Tuning an antibody Fv against an ImmA/IrrE family metallo-endopeptidase

The target, an ImmA/IrrE family metallo-endopeptidase from Sporomusaceae (possibly one domain of it): MNIPLRIRNLIKRHDTNDPYKIAKELGITVLAVELPERTYGIFKRVLGRKYVLVNDSLPEGIQRFIVAHELGHFLMHPGYSYYRMENRGYYASTKKEEEADQFALLLLKNNM

The starting Fv: VH: QVQLVQSGSELKKPGASVRISCKASGYTFTNSDINWVRQAPGQGLEWMGWINTKTGKPTYAQAFTGRFVFSLDTSVNTAYLQINSLEAGDTAVYYCAREGGGKTADGHYWGQGTLVTVSS VL: QSALTQPPSASGSPGQSVTISCTGTSSNRLLIPLVSWYQQHPGSAPKLIIYEVFNRPSGVPDRFSGSKSGNTASLTVSGLQAEDEADYYCSSLANIKKWVFGGGTKLTVL

A model of the two together, with the target as the first chain:
């Protein structure tokens, strides 16, 4: 997977690297809410609506990274989070998590 | 311009208490959380915890869950660190710091530091 | 003992490049990829020079750059100048909302 190329194309298409603006343009509602201590963020589909829930106890810069990370899962890993929850997927794929981290870091990189 | 201005240095005896203030200006105080960082003489930086400036809820690093108390007075845009039952090992410079995050070009801001000396 | 390991010292001559590493001491899940770097001169507060692995705050020269590969983040100081002599700390968010600092690297300009 060529994550740098996907990021350049995404920024060009949306004319921003701001994950909140990109989420809005993709029809994803981002909510900062109280979550369990070990839960940083969740992507969830409810009746065709798309949500990113971010732990409001995290510093603002970390919340921004989490939104970018969950966008990475949405764009690169269709069905990943939903399948893992149903199978008690606490044992998430290390590779997919690393890809979403790389996606988020490159998205937030200025002048990418 | 963002500033964090801390109270002056303190000389205390063991068993006393001290309260360090950190007054913020140049931004909306409740938009960024305040971190506290300790640096003992000749040593590295040690994160003590942070306080949510919207709710006033503190989070302490495990080593700082006892004698250390974070608080706020939002009416004067000020965060406080109180250290109770001072020990000689509490001698250090104490910093407050605001995270700037990726949303701002201003970056992360630190107070100038407050030296606390605990001496008999 | 820090969850982030840095070399205790590094050195270079004026005009050279120096790279300082910052490695997590446990699995990748303990090293939050939002690595920041701080510069601290003696008697001064730390100054943020890199955030989010790659990004420089306004006013930081572009001869400071950051990178990450696997569990290791790196700070590179190119075109080394005398004023770059300082202590450098990496930081990241560890598990359970814990912000951690590396042990620090004393950079000497020869």
């Amino acid at each position: 997977m060529n994550i740098p190329l996907r990021i350049r194309n995404l920024i060009k298409r949306h004319d921003t690297n701001d994950p909140y603006k990109i989420a809005k343009e993709l029809g994803i509602t981002v909510l900062a809410v109280e979550l369990p201590e070990r839960t940083y963020g969740i992507f969830k589909r409810v009746l065709g609506r798309k949500y990113v829930l971010v732990n409001d106890s995290l510093p603002e810069g970390i919340q921004r990274f989490i939104v970018a990370h969950e966008l990475g899962h949405f764009l690169m890993h269709p069905g990943y989070s939903y399948y893992r929850m149903e199978n008690r997927g606490y044992y998430a794929s290390t590779k997919k998590e690393e890809e979403a981290d790389q996606f988020a870091l490159l998205l937030l990189k200025n002048n990418m | 311009q963002v500033q964090l201005v801390q109270s002056g240095s303190e000389l205390k005896k063991p068993g006393a208490s001290v309260r360090i203030s950190c007054k913020a200006s140049g931004y909306t105080f409740t938009n960024s959380d305040i971190n506290w960082v300790r640096q003992a003489p000749g040593q590295g930086l040690e994160w003590m915890g942070w306080i949510n400036t919207k709710t006033g809820k503190p989070t302490y690093a495990q080593a700082f869950t006892g004698r250390f108390v974070f608080s706020l007075d939002t009416s004067v845009n000020t965060a406080y660190l109180q250290i109770n039952s001072l020990e000689a090992g509490d001698t250090a410079v104490y910093y407050c710091a605001r995270e700037g995050g990726g949303k701002t070009a201003d970056g992360h801001y630190w107070g100038q530091g407050t030296l606390v000396t605990v001496s008999s | 003992q820090s969850a982030l390991t840095q070399p205790p010292s590094a050195s270079g001559s004026p005009g050279q490049s120096v790279t300082i590493s910052c490695t997590g001491t446990s699995s990748n899940r303990l090293l939050i990829p939002l690595v920041s770097w701080y510069q601290q001169h003696p008697g001064s507060a730390p100054k943020l020079i890199i955030y989010e692995v790659f990004n420089r705050p306004s006013g930081v020269p572009d001869r400071f750059s950051g990178s990450k590969s696997g569990n290791t983040a790196s700070l590179t100081v190119s075109g080394l100048q005398a004023e770059d002599e300082a202590d450098y700390y990496c930081s990241s968010l560890a598990n359970i909302k814990k912000w951690v600092f590396g042990g620090g690297t004393k950079l000497t300009v020869l």

The Fv sits against a helical patch of target I62, F65, L105, L106 and L108, bordered by loops carrying Y40, P59, K109 and N110. Binder residues are marked VH or VL, and unmarked residues are the target's. Numbering runs sequentially along each chain. All structures and effects on binding here are computed, not measured. Each mutant is built on and compared with the working design, the best so far.

1. Problem: VL F54, in CDR-L2, rests against L105, L106 and K109. What does VL F54->E do? Solution: It is predicted to be severely damaging, and the Fv can no longer be placed reliably. Although glutamate might pair with K109, burying its charge against leucines probably costs too much.

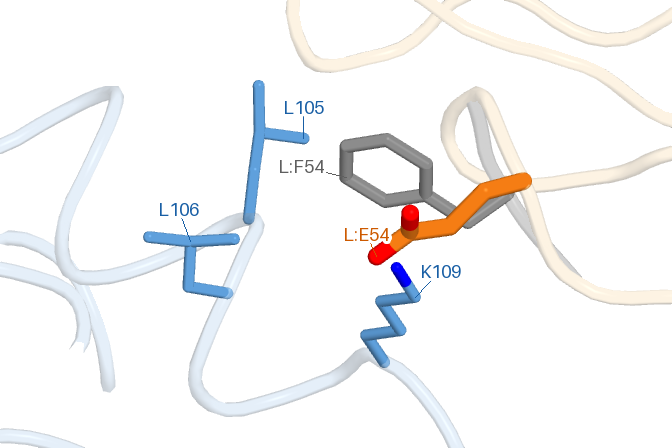
VL F54->E overlaid on the earlier pose near L105, L106 and K109, with the old side chain gray, the new one orange and target residues blue. These views use one predicted model apiece and draw its polar contacts as dashes; a bond that most other predictions lack is treated as absent in the text.

2. Problem: VL L30, in CDR-L1, has no stable contact, while VL I96, in CDR-L3, touches R38 and hydrogen-bonds to Y40 through its backbone. How does VL L30->G + VL I96->T fare? Solution: The modelled interface improves, and this becomes the working design. The glycine backbone bonds to Y40, while threonine bonds to the E37 backbone and meets Y40 and L58. Smaller residues may fit these loops better, though neither change can be credited alone.

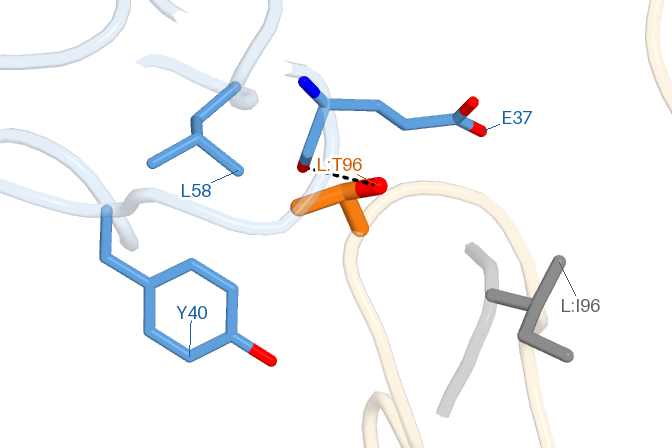
VL I96->T beside E37, Y40 and L58, with the old binder overlaid on the new pose.

3. Problem: VL P33, in CDR-L1, lies against F65, D101 and L105, and VL F54 covers L105, L106 and K109. What follows from VL P33->N + VL F54->D? Solution: The pair is predicted to diminish binding sharply, and no reliable pose emerges. Polar side chains probably suit this greasy surface poorly.

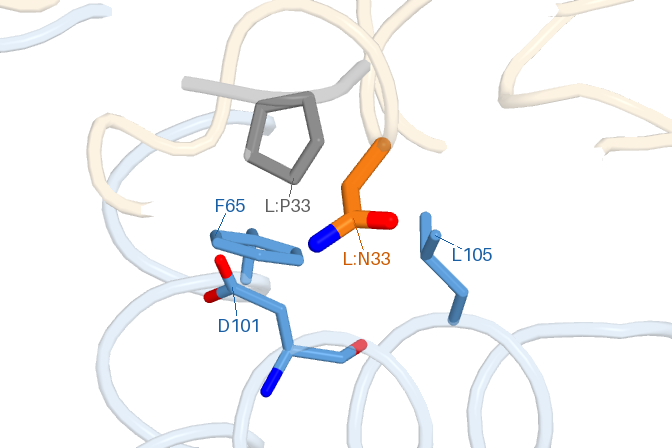
VL P33->N overlaid on the earlier pose near F65, D101 and L105.

4. Problem: VL K97, in CDR-L3, touches E37, and VL F54 sits on its leucine patch. What about VL F54->R + VL K97->Y? Solution: Heavy damage is predicted, with no dependable placement of the Fv. Losing the phenylalanine is a plausible cause, given mutant 1, but the tyrosine may contribute.

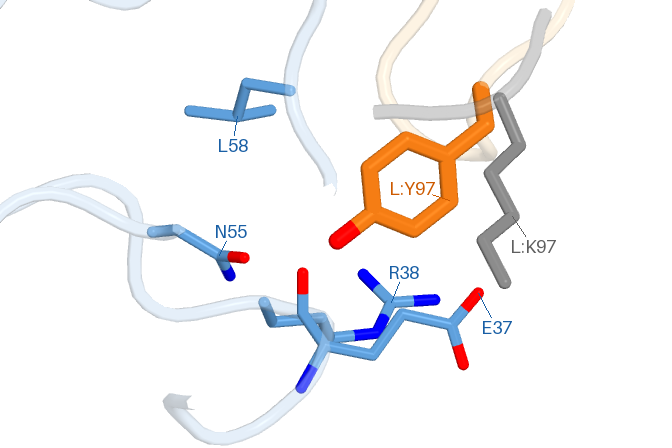
VL K97->Y overlaid on the earlier pose near target E37, R38, N55 and L58.

5. Problem: VL L93, in CDR-L3, leans on I62. How does VL L93->Y compare? Solution: It is predicted to boost binding and joins the working design. Tyrosine has the same partner, so the contacts alone do not explain the gain. Its broad ring may cover I62 more fully.

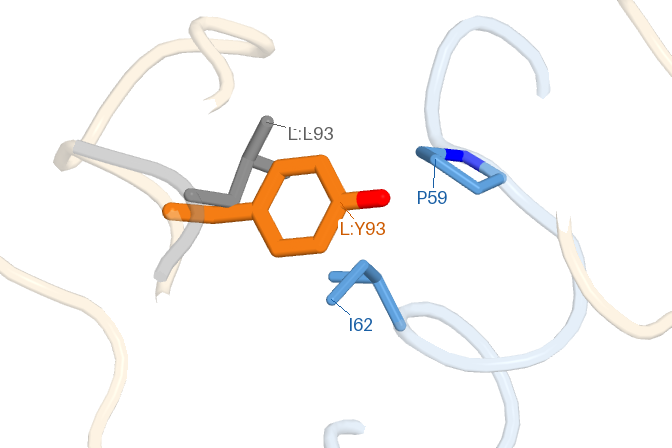
VL L93->Y beside P59 and I62.

6. Problem: VH D33, in CDR-H1, has no lasting contact, and VL T96 now only grazes Y40. What does VH D33->F + VL T96->F bring? Solution: The pair is predicted to be advantageous, and both changes are kept. VH F33 settles against L58 and P59, while the VL F96 backbone bonds to Y40. Added hydrophobic packing is a likely reason, although the two effects are not separated.

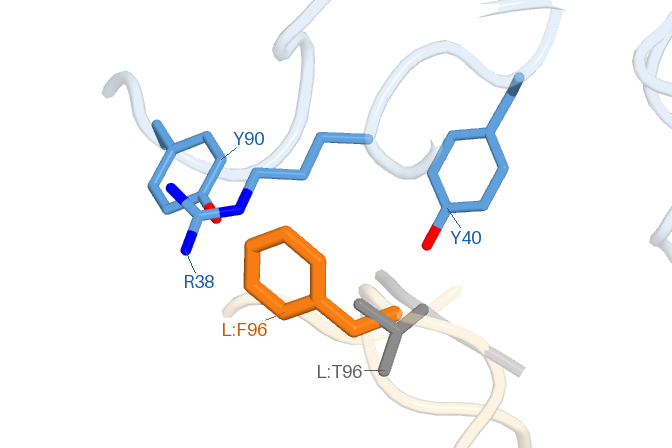
VL T96->F beside R38, Y40 and Y90.

7. Problem: VH G102, in CDR-H3, brushes E60 and R64, and VL N95, in CDR-L3, brushes Y40. What comes of VH G102->R + VL N95->S? Solution: The modelled interface holds about level, so the working design stays. Arginine lies against E60 with no salt bridge seen, and serine still skims Y40. Both positions may be too peripheral to matter much.

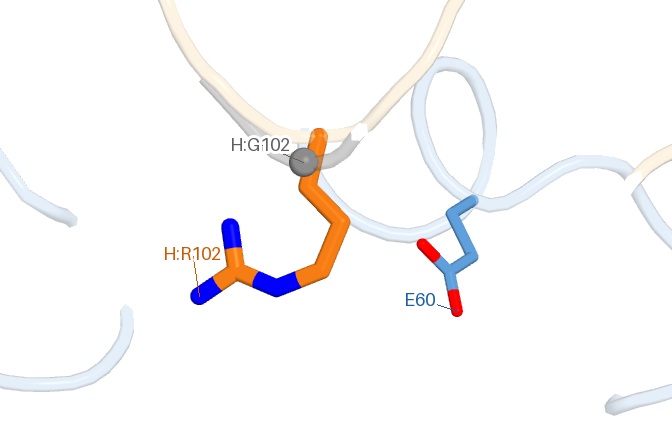
VH G102->R beside E60.

8. Problem: VL P33 contacts F65, D101 and L105, and its neighbour VL L34 contacts I62 and F65. What happens with VL P33->V + VL L34->E? Solution: The modelled interface deteriorates greatly. Valine loses L105, glutamate scarcely reaches I62, and the Fv shifts. VL I32 leaves Y40 and F65, while VL F96 trades its Y40 bond for I62 and F65. A charge in the hydrophobic centre is the likely problem, though losing proline may also reshape the loop.

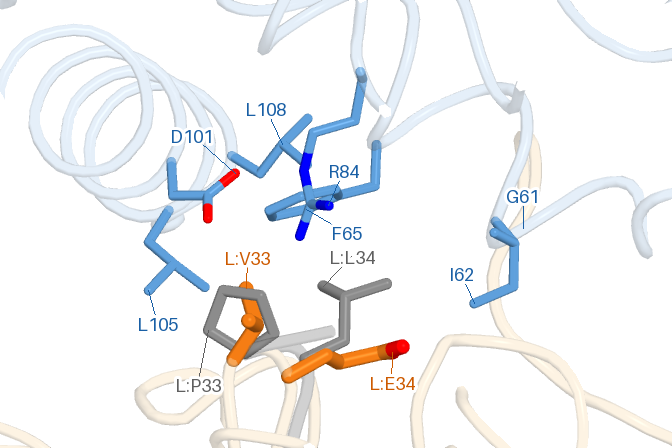
VL P33->V + VL L34->E near I62, F65, D101 and L105.

9. Problem: VL E52, in CDR-L2, forms a salt bridge with R64 and touches L108, while VL F54 meets L105, L106 and K109. Where does VL E52->T + VL F54->R lead? Solution: It is predicted to be strongly damaging. Threonine only grazes L105 and L108, arginine keeps just K109, and the bond from VL F96 to Y40 disappears. Losing the salt bridge and uncovering the leucines could both contribute.

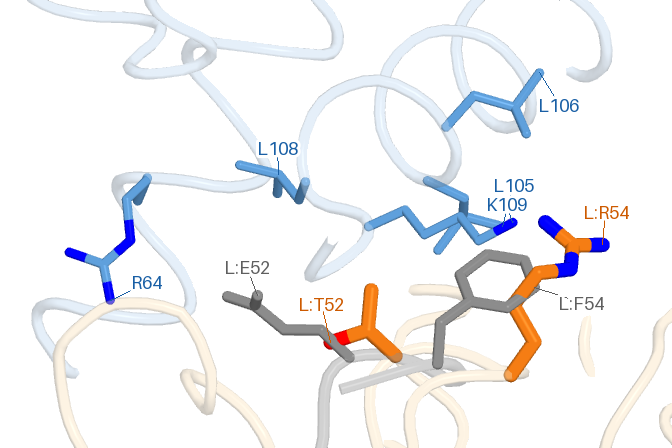
VL E52->T + VL F54->R near R64, L105, L106, L108 and K109.

10. Problem: VH G102 still lightly touches E60 and R64. What does VH G102->R do by itself? Solution: It is predicted to be tolerated, without gain, and is not kept. Arginine reaches Y20 and E60 as the pose shifts. The cost of immobilising a long side chain may offset these contacts.

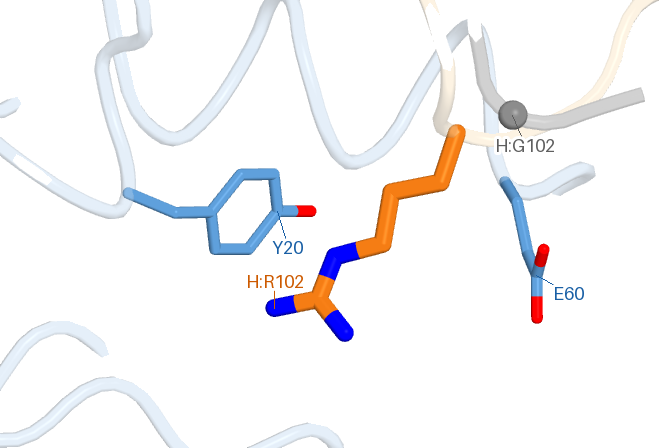
VH G102->R beside Y20 and E60.

11. Problem: VH G102 skims E60 and R64, and the VL F96 backbone bonds to Y40. How does VH G102->S + VL F96->R turn out? Solution: Predicted binding is essentially unchanged, and the working design stands. The serine backbone bonds to E60 and arginine lies along Y40 and L58, but VH E99 loses P59. Gains and losses may cancel.

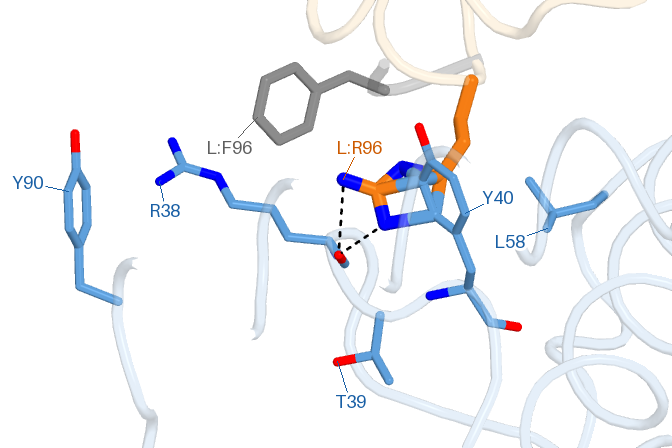
VL F96->R near R38, Y40, L58 and Y90.

12. Problem: In the current working design, neither VL S27 nor VL G30, both in CDR-L1, touches the target consistently. What is the effect of VL S27->G + VL G30->R? Solution: The prediction is neutral, and neither change is adopted. VL G27 stays unengaged, and VL R30 bonds to Y40 through its backbone. Glycine makes such a bond in mutant 2, suggesting that it needs no particular side chain.

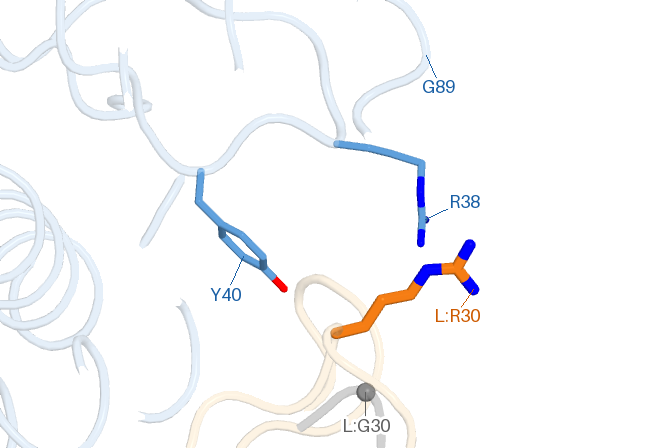
VL G30->R beside R38, Y40 and G89.

13. Problem: At the same unengaged positions, what does VL S27->Y + VL G30->T do? Solution: The pair is predicted to be tolerated, leaving the working design in place. Neither residue finds a steady partner, and VL F96 loses its Y40 bond, which suggests that this bond is dispensable.

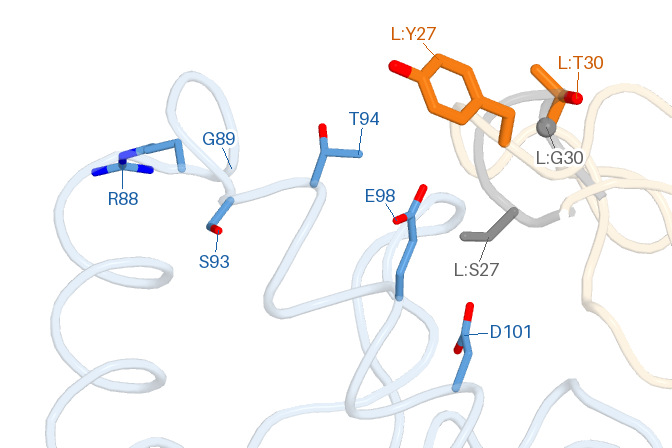
VL S27->Y + VL G30->T near target R88, G89, S93, T94, E98 and D101.

14. Problem: VL S27 has no regular partner, whereas VL F54 covers L105, L106 and K109. What results from VL S27->P + VL F54->Y? Solution: The modelled interface is about as good as before, and the mutant is not carried forward. Proline stays unengaged, while tyrosine keeps the phenylalanine's partners. VL Y51 gains a hydrogen bond to N110, and VL F96 loses its bond to Y40. Unlike the charged replacements, tyrosine probably preserves the flat cover over the leucines.

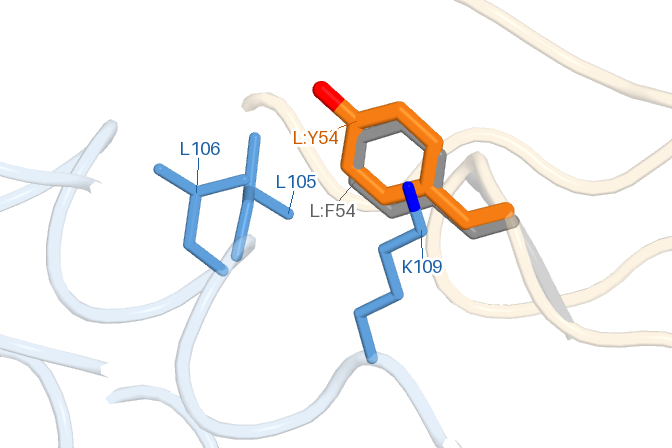
VL F54->Y beside L105, L106 and K109.

15. Problem: VL N28, in CDR-L1, lacks a stable contact. VL N55, in CDR-L2, hydrogen-bonds to the backbone of L108 and N110 and rests on N110. What of VL N28->S + VL N55->Y? Solution: This mutant is predicted to diminish binding greatly. Serine brushes T94 and E98, while tyrosine bonds to the backbone of L108 and K109 and leans on K109. The pose shifts, and VL E52 loses L108. The bulky ring may displace CDR-L2, though the serine's role cannot be excluded.

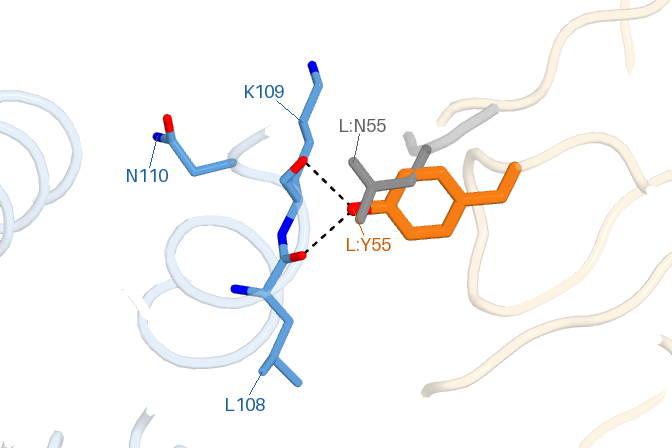
VL N55->Y beside L108, K109 and N110.

The best design overall is mutant 6, predicted to be far better than the start and modelled with a confident interface. Relative to the starting Fv, it carries VH D33->F + VL L30->G + VL L93->Y + VL I96->F.

Its sequence: VH: QVQLVQSGSELKKPGASVRISCKASGYTFTNSFINWVRQAPGQGLEWMGWINTKTGKPTYAQAFTGRFVFSLDTSVNTAYLQINSLEAGDTAVYYCAREGGGKTADGHYWGQGTLVTVSS VL: QSALTQPPSASGSPGQSVTISCTGTSSNRGLIPLVSWYQQHPGSAPKLIIYEVFNRPSGVPDRFSGSKSGNTASLTVSGLQAEDEADYYCSSYANFKKWVFGGGTKLTVL

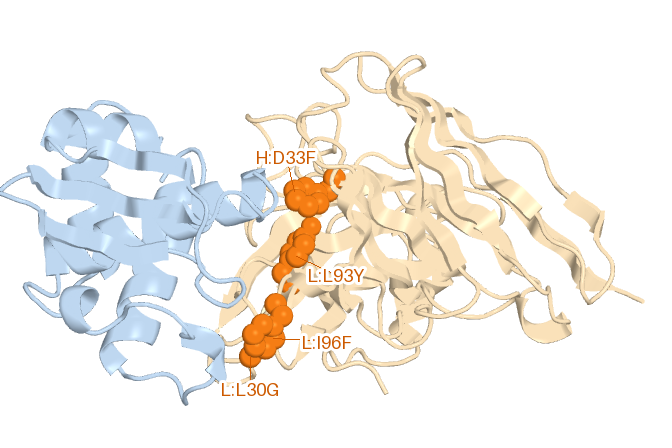
The final complex, with the target pale blue, the binder pale orange and side chains that differ from the start as orange spheres.

Against this target, the predictions favor hydrophobic cover for the helices: phenylalanine or tyrosine at VL 54 over L105 and L106, nonpolar VL I32, VL P33 and VL L34 around F65, and tyrosine over leucine at VL 93 against I62. They also favor a ring at VH 33 against L58 and P59, though that evidence comes from a paired change.

At the polar rim, the favored designs keep acidic VL E52 opposite R64 and compact VL N55 against the backbone of L108 and N110. VL 27, VL 30, VL 95, VL 96 and VH 102 appear more permissive. The predictions argue most clearly against charge at VL 54 and, from paired changes only, against replacing VL P33, charging VL 34, removing the acid at VL 52 or adding bulk at VL 55.